The target was the cytotoxic translational repressor of a toxin-antitoxin stability system from Archaea.

Target sequence: MKMLPAKVISVDELDKDFRVLRRIGLENDFETFKQAVSVEPTRLSGIVRLQGIGEEFYPVYKARKFRCKALNRGGNSGIRVIYTYNPSINEVLIIEIYYKEDKENNDMQRAKKYAIKKN

Starting nanobody, numbered sequentially along the chain: QVKLEESGGGLVQAGGSLRLSCAASERTFSTYARAWFRQAPGAEREFVAVILWLIGVTYYADSVKGRFTISRDNAKVTVYLQMNNLKREDTAVYFCAVGRKFDEFYRPESYDYWGQGTQVTVSS

In silico complex, binder last:
């Protein structure tokens, strides 16, 4: 039996991220990403673990292979999604979305703020 | 307003097959889960199958796994339920549903739009 899809929620700051990215028109692509990550929270293709979070927390991931139709580059769109997964409640928390052409790296303070402590 | 119309129900002998269809009156876009539920007389509406619309992943109730197949057309406007090796306990009204929530896809409360239902009756 396949595992049930994870619930996907977002931090409040994600609204600001989307306002910055409004010109790109990635809302439908983000819905596709949410379905994909809900089914494979820790095995999604193209993810890496962020360093510096601390071993007492569940991993925080950067998804680097985000398909964005408006940018028309397949999985190499330059859009990055930062998220973590709480296995005890089967829940994905989306922390940040950004375009690498707008900034080089994710907001590490936000990533640490929302990291989830292991039980 | 989205309207869902089921078709393909009817009377069939046990061991037989039916194919149900669910057409939307307009594109019910892309972010939704589409599901089949069924309700026998005197019973609660129960989950049968779901397809996660954007990525094509499917889930089935244990009672129908291996016998029923949910699918969608290439235009992504119609959802099908192929029902093989039908049994008397499959007799029910079958409902098509569309919802935005996909984490609790087995719950009727996760669905925003429902069809009127189509009767499937499996005889001995």
């Amino acid at each position: 039996m396949k595992m049930l899809p994870a619930k996907v929620i977002s931090v409040d700051e994600l609204d600001k991220d989307f306002r910055v990215l409004r010109r790109i028109g990635l809302e439908n692509d983000f819905e596709t990403f949410k379905q994909a990550v809900s089914v494979e929270p820790t095995r999604l293709s193209g993810i890496v673990r962020l360093q510096g979070i601390g071993e007492e927390f569940y991993p925080v991931y950067k998804a680097r292979k985000f398909r964005c139709k408006a940018l028309n580059r397949g999985g190499n769109s330059g859009i990055r999604v930062i998220y973590t997964y709480n296995p005890s409640i089967n829940e994905v928390l989306i922390i940040e979305i950004y375009y690498k052409e707008d900034k080089e790296n994710n907001d590490m303070q936000r990533a640490k703020k929302y990291a989830i402590k292991k039980n | 307003q989205v309207k869902l119309e089921e078709s393909g129900g009817g009377l069939v002998q046990a061991g037989g097959s039916l194919r149900l269809s669910c057409a939307a009156s307009e594109r019910t876009f892309s972010t939704y889960a589409r599901a089949w539920f069924r309700q026998a007389p005197g019973a609660e509406r129960e989950f049968v199958a779901v397809i996660l619309w954007l990525i094509g992943v499917t889930y089935y109730a244990d009672s129908v796994k291996g016998r029923f197949t949910i699918s969608r057309d290439n235009a992504k406007v119609t959802v099908y339920l192929q029902m093989n090796n039908l049994k008397r306990e499959d007799t029910a009204v079958y409902f098509c549903a569309v919802g935005r929530k996909f984490d609790e896809f087995y719950r009727p409360e996760s669905y925003d739009y429902w069809g009127q239902g189509t009767q499937v009756t499996v005889s001995s």

All structures and binding effects described here, however plausible, were computed rather than measured.

## Round 1: L52F/L54N/P108A

Should L52F/L54N/P108A be adopted, the prediction ran, the target would be held far more weakly than by the starting design. Binder L54, in CDR2, had rested against target E31, T32 and Q35, with a backbone hydrogen bond to Q35. Binder L52 had only grazed target Q35 and V39, and binder P108 had made no lasting contact.

The variant could not be placed reliably. Trading leucine for a polar asparagine may have cost packing on the target helix, but that effect was not isolated. The starting design remained the parent sequence.

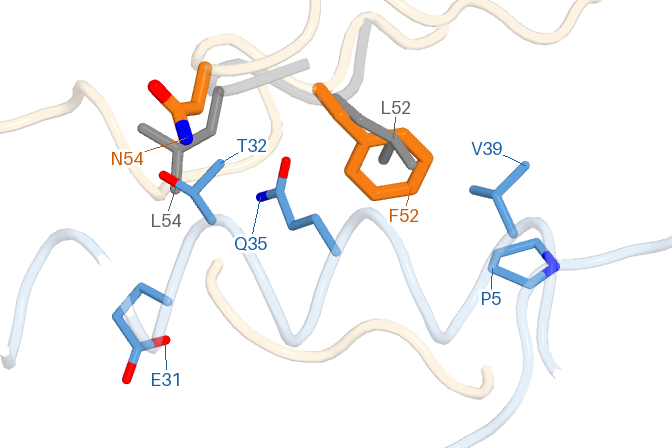
L54N and L52F overlaid on the parent's pose near target P5, E31, T32, Q35 and V39, with old side chains gray, new ones orange and target residues blue. Each close-up shows one of several predicted models, with close polar atoms joined by dashes; a bond that most other predictions lack is treated as absent in the text.

## Round 2: T31F/L52R

Grafting T31F/L52R onto the parent sequence greatly loosened its predicted grip. Binder T31, in CDR1, had leaned on target E31 and formed a backbone hydrogen bond to target Q35. No dependable pose emerged afterward. Phenylalanine may have crowded the helix, or arginine may have brought a charge too close to the target's nonpolar V39. Neither mutation was kept.

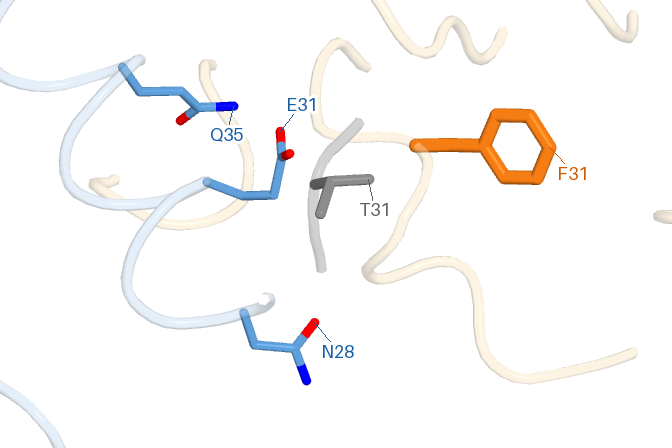
T31F overlaid on the parent's pose beside target N28, E31 and Q35.

## Round 3: Y32F/A33I/L52F

Y32F/A33I/L52F was computed against the parent sequence, and the outcome was positive for binding. Where leucine had made only glancing contact, binder F52 packed against target P5, Q35 and V39. In CDR1, position 32 lost its faint touch on target Q35 and position 33 gained one. Elsewhere, binder F102 picked up target V8, while binder L54 lost its backbone hydrogen bond to target Q35.

The larger ring plausibly filled space between the target's proline and valine, although L52F could not be given sole credit. It had also been part of the round 1 loss, so its companions mattered. This variant became the parent sequence.

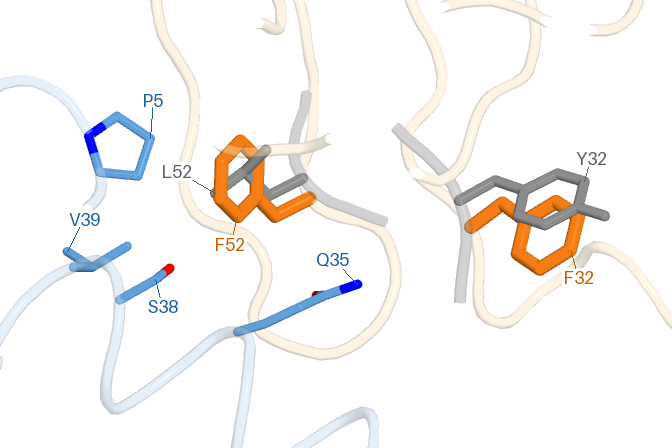
L52F and Y32F with target P5, Q35, S38 and V39.

## Round 4: I55N/Y59I/F105E

With I55N/Y59I/F105E in place, modelled binding was far weaker than for the parent sequence. Binder I55 had covered target Q35 and A36, while binder Y59 had lain against target K2 and P5. Binder F105, in CDR3, had met target L4 and P5. The variant found no convincing pose, perhaps because an amide and a charge were poor partners for these largely nonpolar patches. The set was dropped.

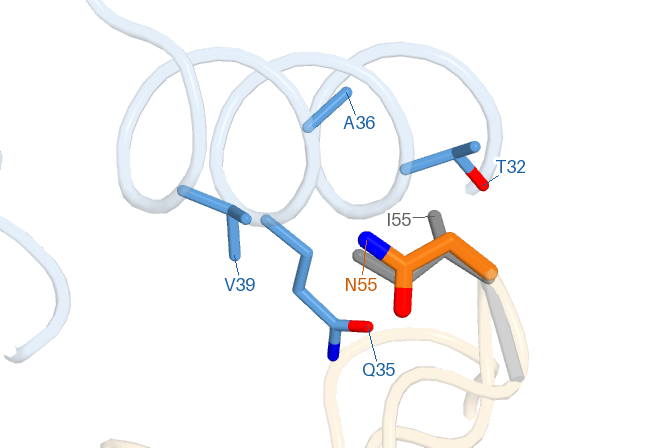
I55N overlaid on the parent's pose near target T32, Q35, A36 and V39.

## Round 5: L54F/V57S/T58I

My read on L54F/V57S/T58I was a probable large loss in predicted affinity relative to the parent sequence. Binder V57 had brushed target K2 and V39, and binder T58 had made a backbone hydrogen bond to that lysine. The new contacts could not be assigned. A backbone bond can survive a side-chain swap, but only if the loop holds its shape, and these mutations may have distorted CDR2. None was carried forward.

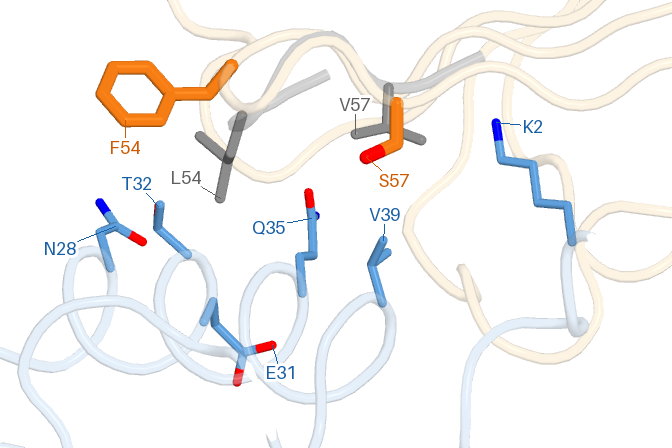
L54F and V57S with target K2, E31, T32, Q35 and V39.

## Round 6: I33K/D103M

Were I33K/D103M adopted, the target would be expected to be held far more weakly than by the parent sequence. Binder D103 had sat against target K7, where opposite charges could attract, and binder I33 had just reached target Q35. No trustworthy pose followed. Removing the acid and adding a lysine at the base of CDR1 were both possible causes. The parent sequence stood.

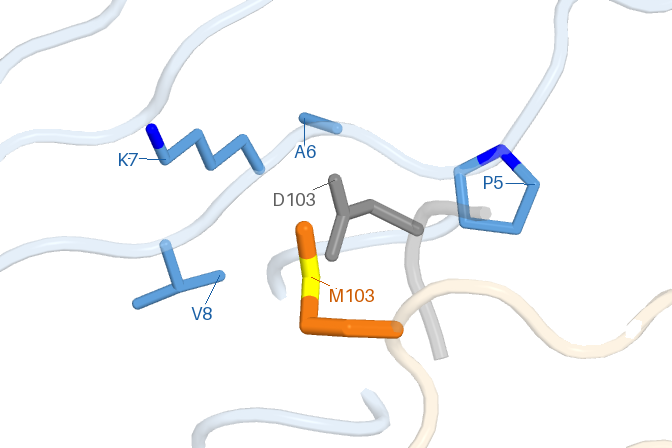
D103M with target P5, A6, K7 and V8.

## Round 7: L54M/I55K/V57I

Adding L54M/I55K/V57I to the parent sequence sharply weakened its modelled hold. Binder L54 and I55 had together covered the target helix at E31, T32, Q35 and A36, whereas the variant's position was uncertain. L54M and V57I preserved nonpolar character, which made a lysine beside target A36 the likeliest culprit, though only by inference. All three were discarded.

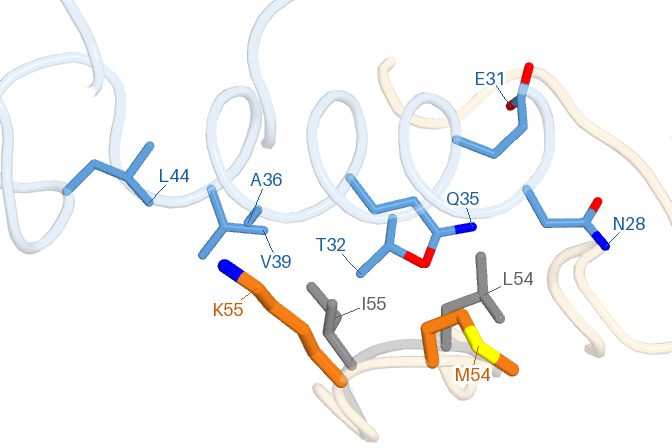
L54M and I55K overlaid on the parent's pose near target E31, T32, Q35 and A36.

## Round 8: F52L/L54E/D103P

Computing F52L/L54E/D103P against the parent sequence gave a strongly negative result for binding. No reliable complex was obtained, and each mutation carried a possible cost. F52L removed the ring that had spanned target P5, Q35 and V39. L54E put an acid where leucine had touched the target's acidic E31. D103P removed the charge beside target K7 and constrained the CDR3 backbone. The parent sequence was retained.

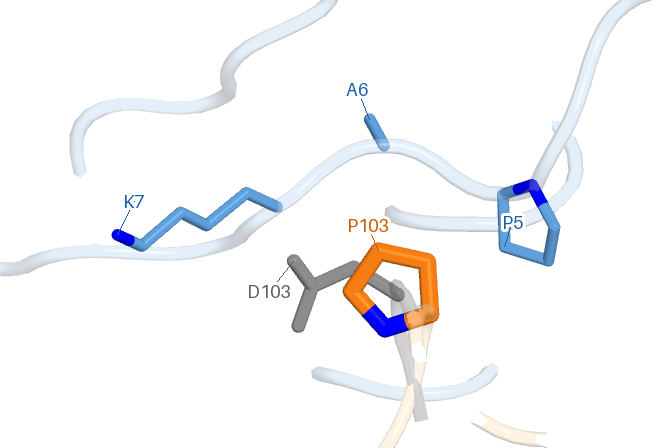
D103P with target P5, A6 and K7.

## Round 9: L54W/Y59Q/D103G

With L54W/Y59Q/D103G in place, predicted binding fell far below that of the parent sequence. The variant had no settled pose. Tryptophan may have been too bulky for leucine's place on the target helix, glutamine lacked the flat ring that had met target K2 and P5, and glycine offered no side chain to target K7. The mutations were set aside.

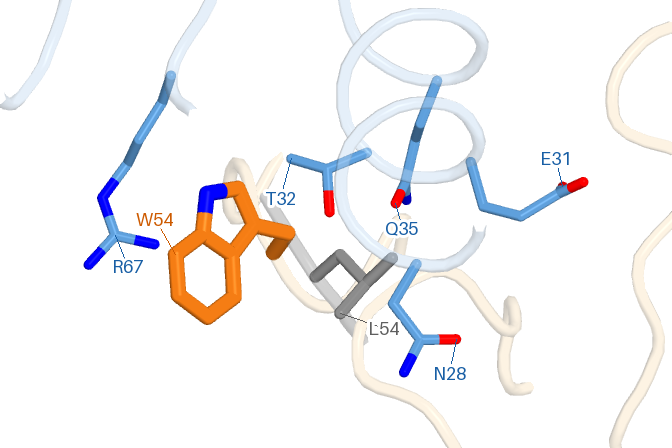
L54W with target N28, E31, T32, Q35 and R67.

## Round 10: I33Q/F52M/D103E

I read I33Q/F52M/D103E as probably a steep drop in computed affinity from the parent sequence. No clear contacts emerged to explain it. Methionine kept binder position 52 nonpolar but may have fitted target P5 and V39 less well than a rigid ring. Glutamate kept the charge that had faced target K7, on a longer arm. Preserving broad chemical class was not enough alongside I33Q, and the parent sequence stayed.

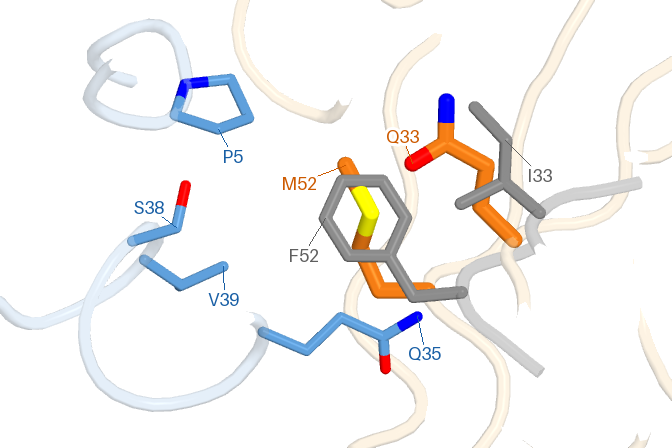
F52M and I33Q with target P5, Q35, S38 and V39.

## Round 11: L54N/I55T

If L54N/I55T were adopted, the predicted hold on the target would be much weaker than the parent sequence's. Both nonpolar side chains on this part of CDR2 became short polar ones, and the binder could no longer be positioned with confidence. The pair may have given up too much packing around target T32, Q35 and A36 at once. It was not kept.

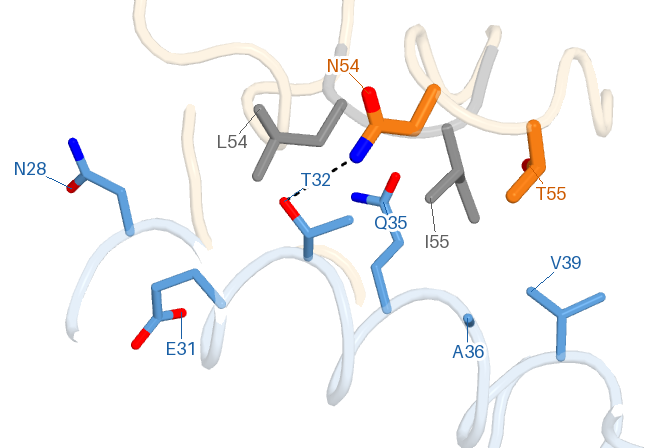
L54N and I55T with target E31, T32, Q35 and A36.

## Round 12: I55W/F102P

Grafting I55W/F102P onto the parent sequence severely loosened its computed grip. Binder F102 had bridged V8 on a target strand and K34, Q35 and S38 on the target helix. Proline was unlikely to cover that span, and tryptophan at binder position 55 may have been oversized beside target A36. With no credible pose, the two effects could not be separated. The parent sequence was unchanged.

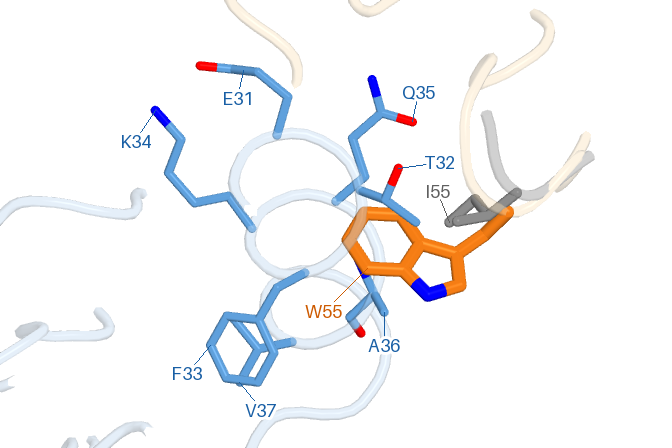
I55W overlaid on the parent's pose near target T32, K34, Q35 and A36.

## Round 13: F29S/L54Q

F29S/L54Q was computed against the parent sequence, and the outcome was strongly positive for binding. Binder position 29 made no stable target contact before or after. Binder Q54 rested on target T32 alone, giving up leucine's contacts with E31 and Q35. Binder T31 picked up packing on target E31, as also seen in the starting design.

These contacts did not explain so large a gain. Glutamine may have suited a polar, partly exposed spot, or F29S may have resettled CDR1. Asparagine, phenylalanine, methionine, glutamate and tryptophan at binder position 54 had all appeared in losing variants, but always with other mutations, so those losses had never shown leucine to be essential. Both mutations entered the parent sequence.

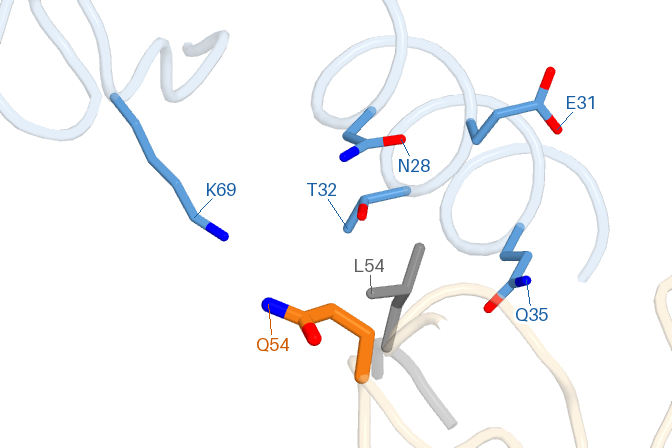
L54Q with target N28, E31, T32, Q35 and K69.

## Round 14: Y59L/D103S

With Y59L/D103S in place, expected binding was much weaker than for the new parent sequence. The variant's placement was unresolved. Leucine may not have matched tyrosine's broad face against target K2 and P5, and serine lacked aspartate's charge beside target K7. Both mutations were dropped.

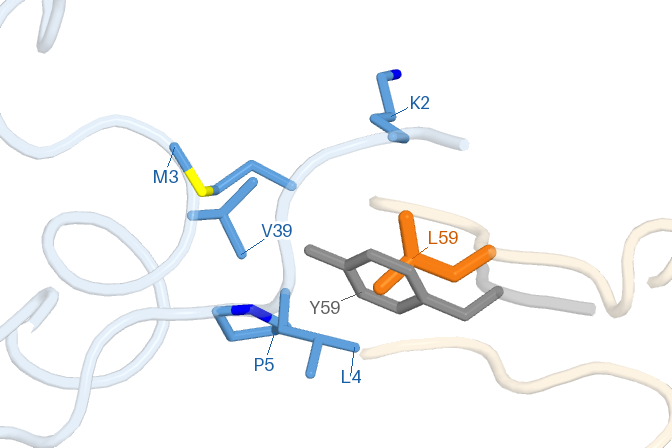
Y59L with target K2, M3, L4, P5 and V39.

## Round 15: Y59F/F105W

My read on Y59F/F105W was probably a large loss in modelled affinity against the parent sequence. Binder Y59 and F105 had shared target P5, and although both positions stayed aromatic, no secure pose remained. Tyrosine's hydroxyl may have mattered, though no hydrogen bond had been seen from it, or tryptophan may have been too large beside target L4 and P5. Neither was adopted.

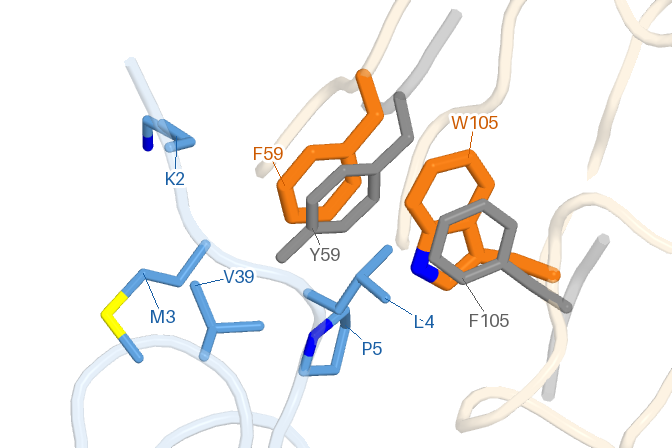
Y59F and F105W with target K2, M3, L4, P5 and V39.

## Final design

The best design came from round 13 and carried F29S/Y32F/A33I/L52F/L54Q. It was predicted to bind far better than the start, with moderate confidence in the modelled interface.

Final sequence: QVKLEESGGGLVQAGGSLRLSCAASERTSSTFIRAWFRQAPGAEREFVAVIFWQIGVTYYADSVKGRFTISRDNAKVTVYLQMNNLKREDTAVYFCAVGRKFDEFYRPESYDYWGQGTQVTVSS

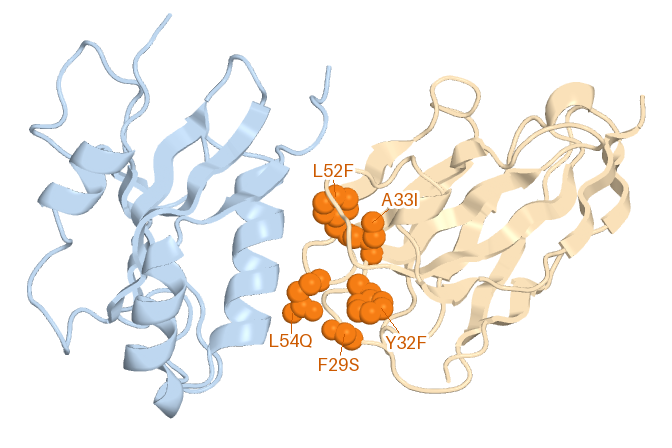
The whole final complex, with the target pale blue, the binder pale orange and side chains that differ from the start as orange spheres.

## What the target wanted

The predictions favored aromatic side chains across the target's N-terminal segment and the helix around its Q35. Binder F52 joined target P5 to Q35 and V39, and binder F102 joined target V8 to K34, Q35 and S38. Binder Y59 and F105 between them covered target K2, L4 and P5.

Around these rings, the favored design placed medium-sized nonpolar side chains on the helix, with binder I55 on target Q35 and A36 and binder V57 on target V39. Polar residues completed the interface: binder Q54 on target T32, binder D103 beside target K7, and binder T31 on target E31. Backbone hydrogen bonds tied binder T31 to target Q35 and binder T58 to target K2.

The predictions disfavored combinations that removed or altered those rings, made binder position 55 polar, charged or very bulky, or replaced binder D103, even with glutamate. Because every round changed several residues, these preferences were better supported as a set than at any single position.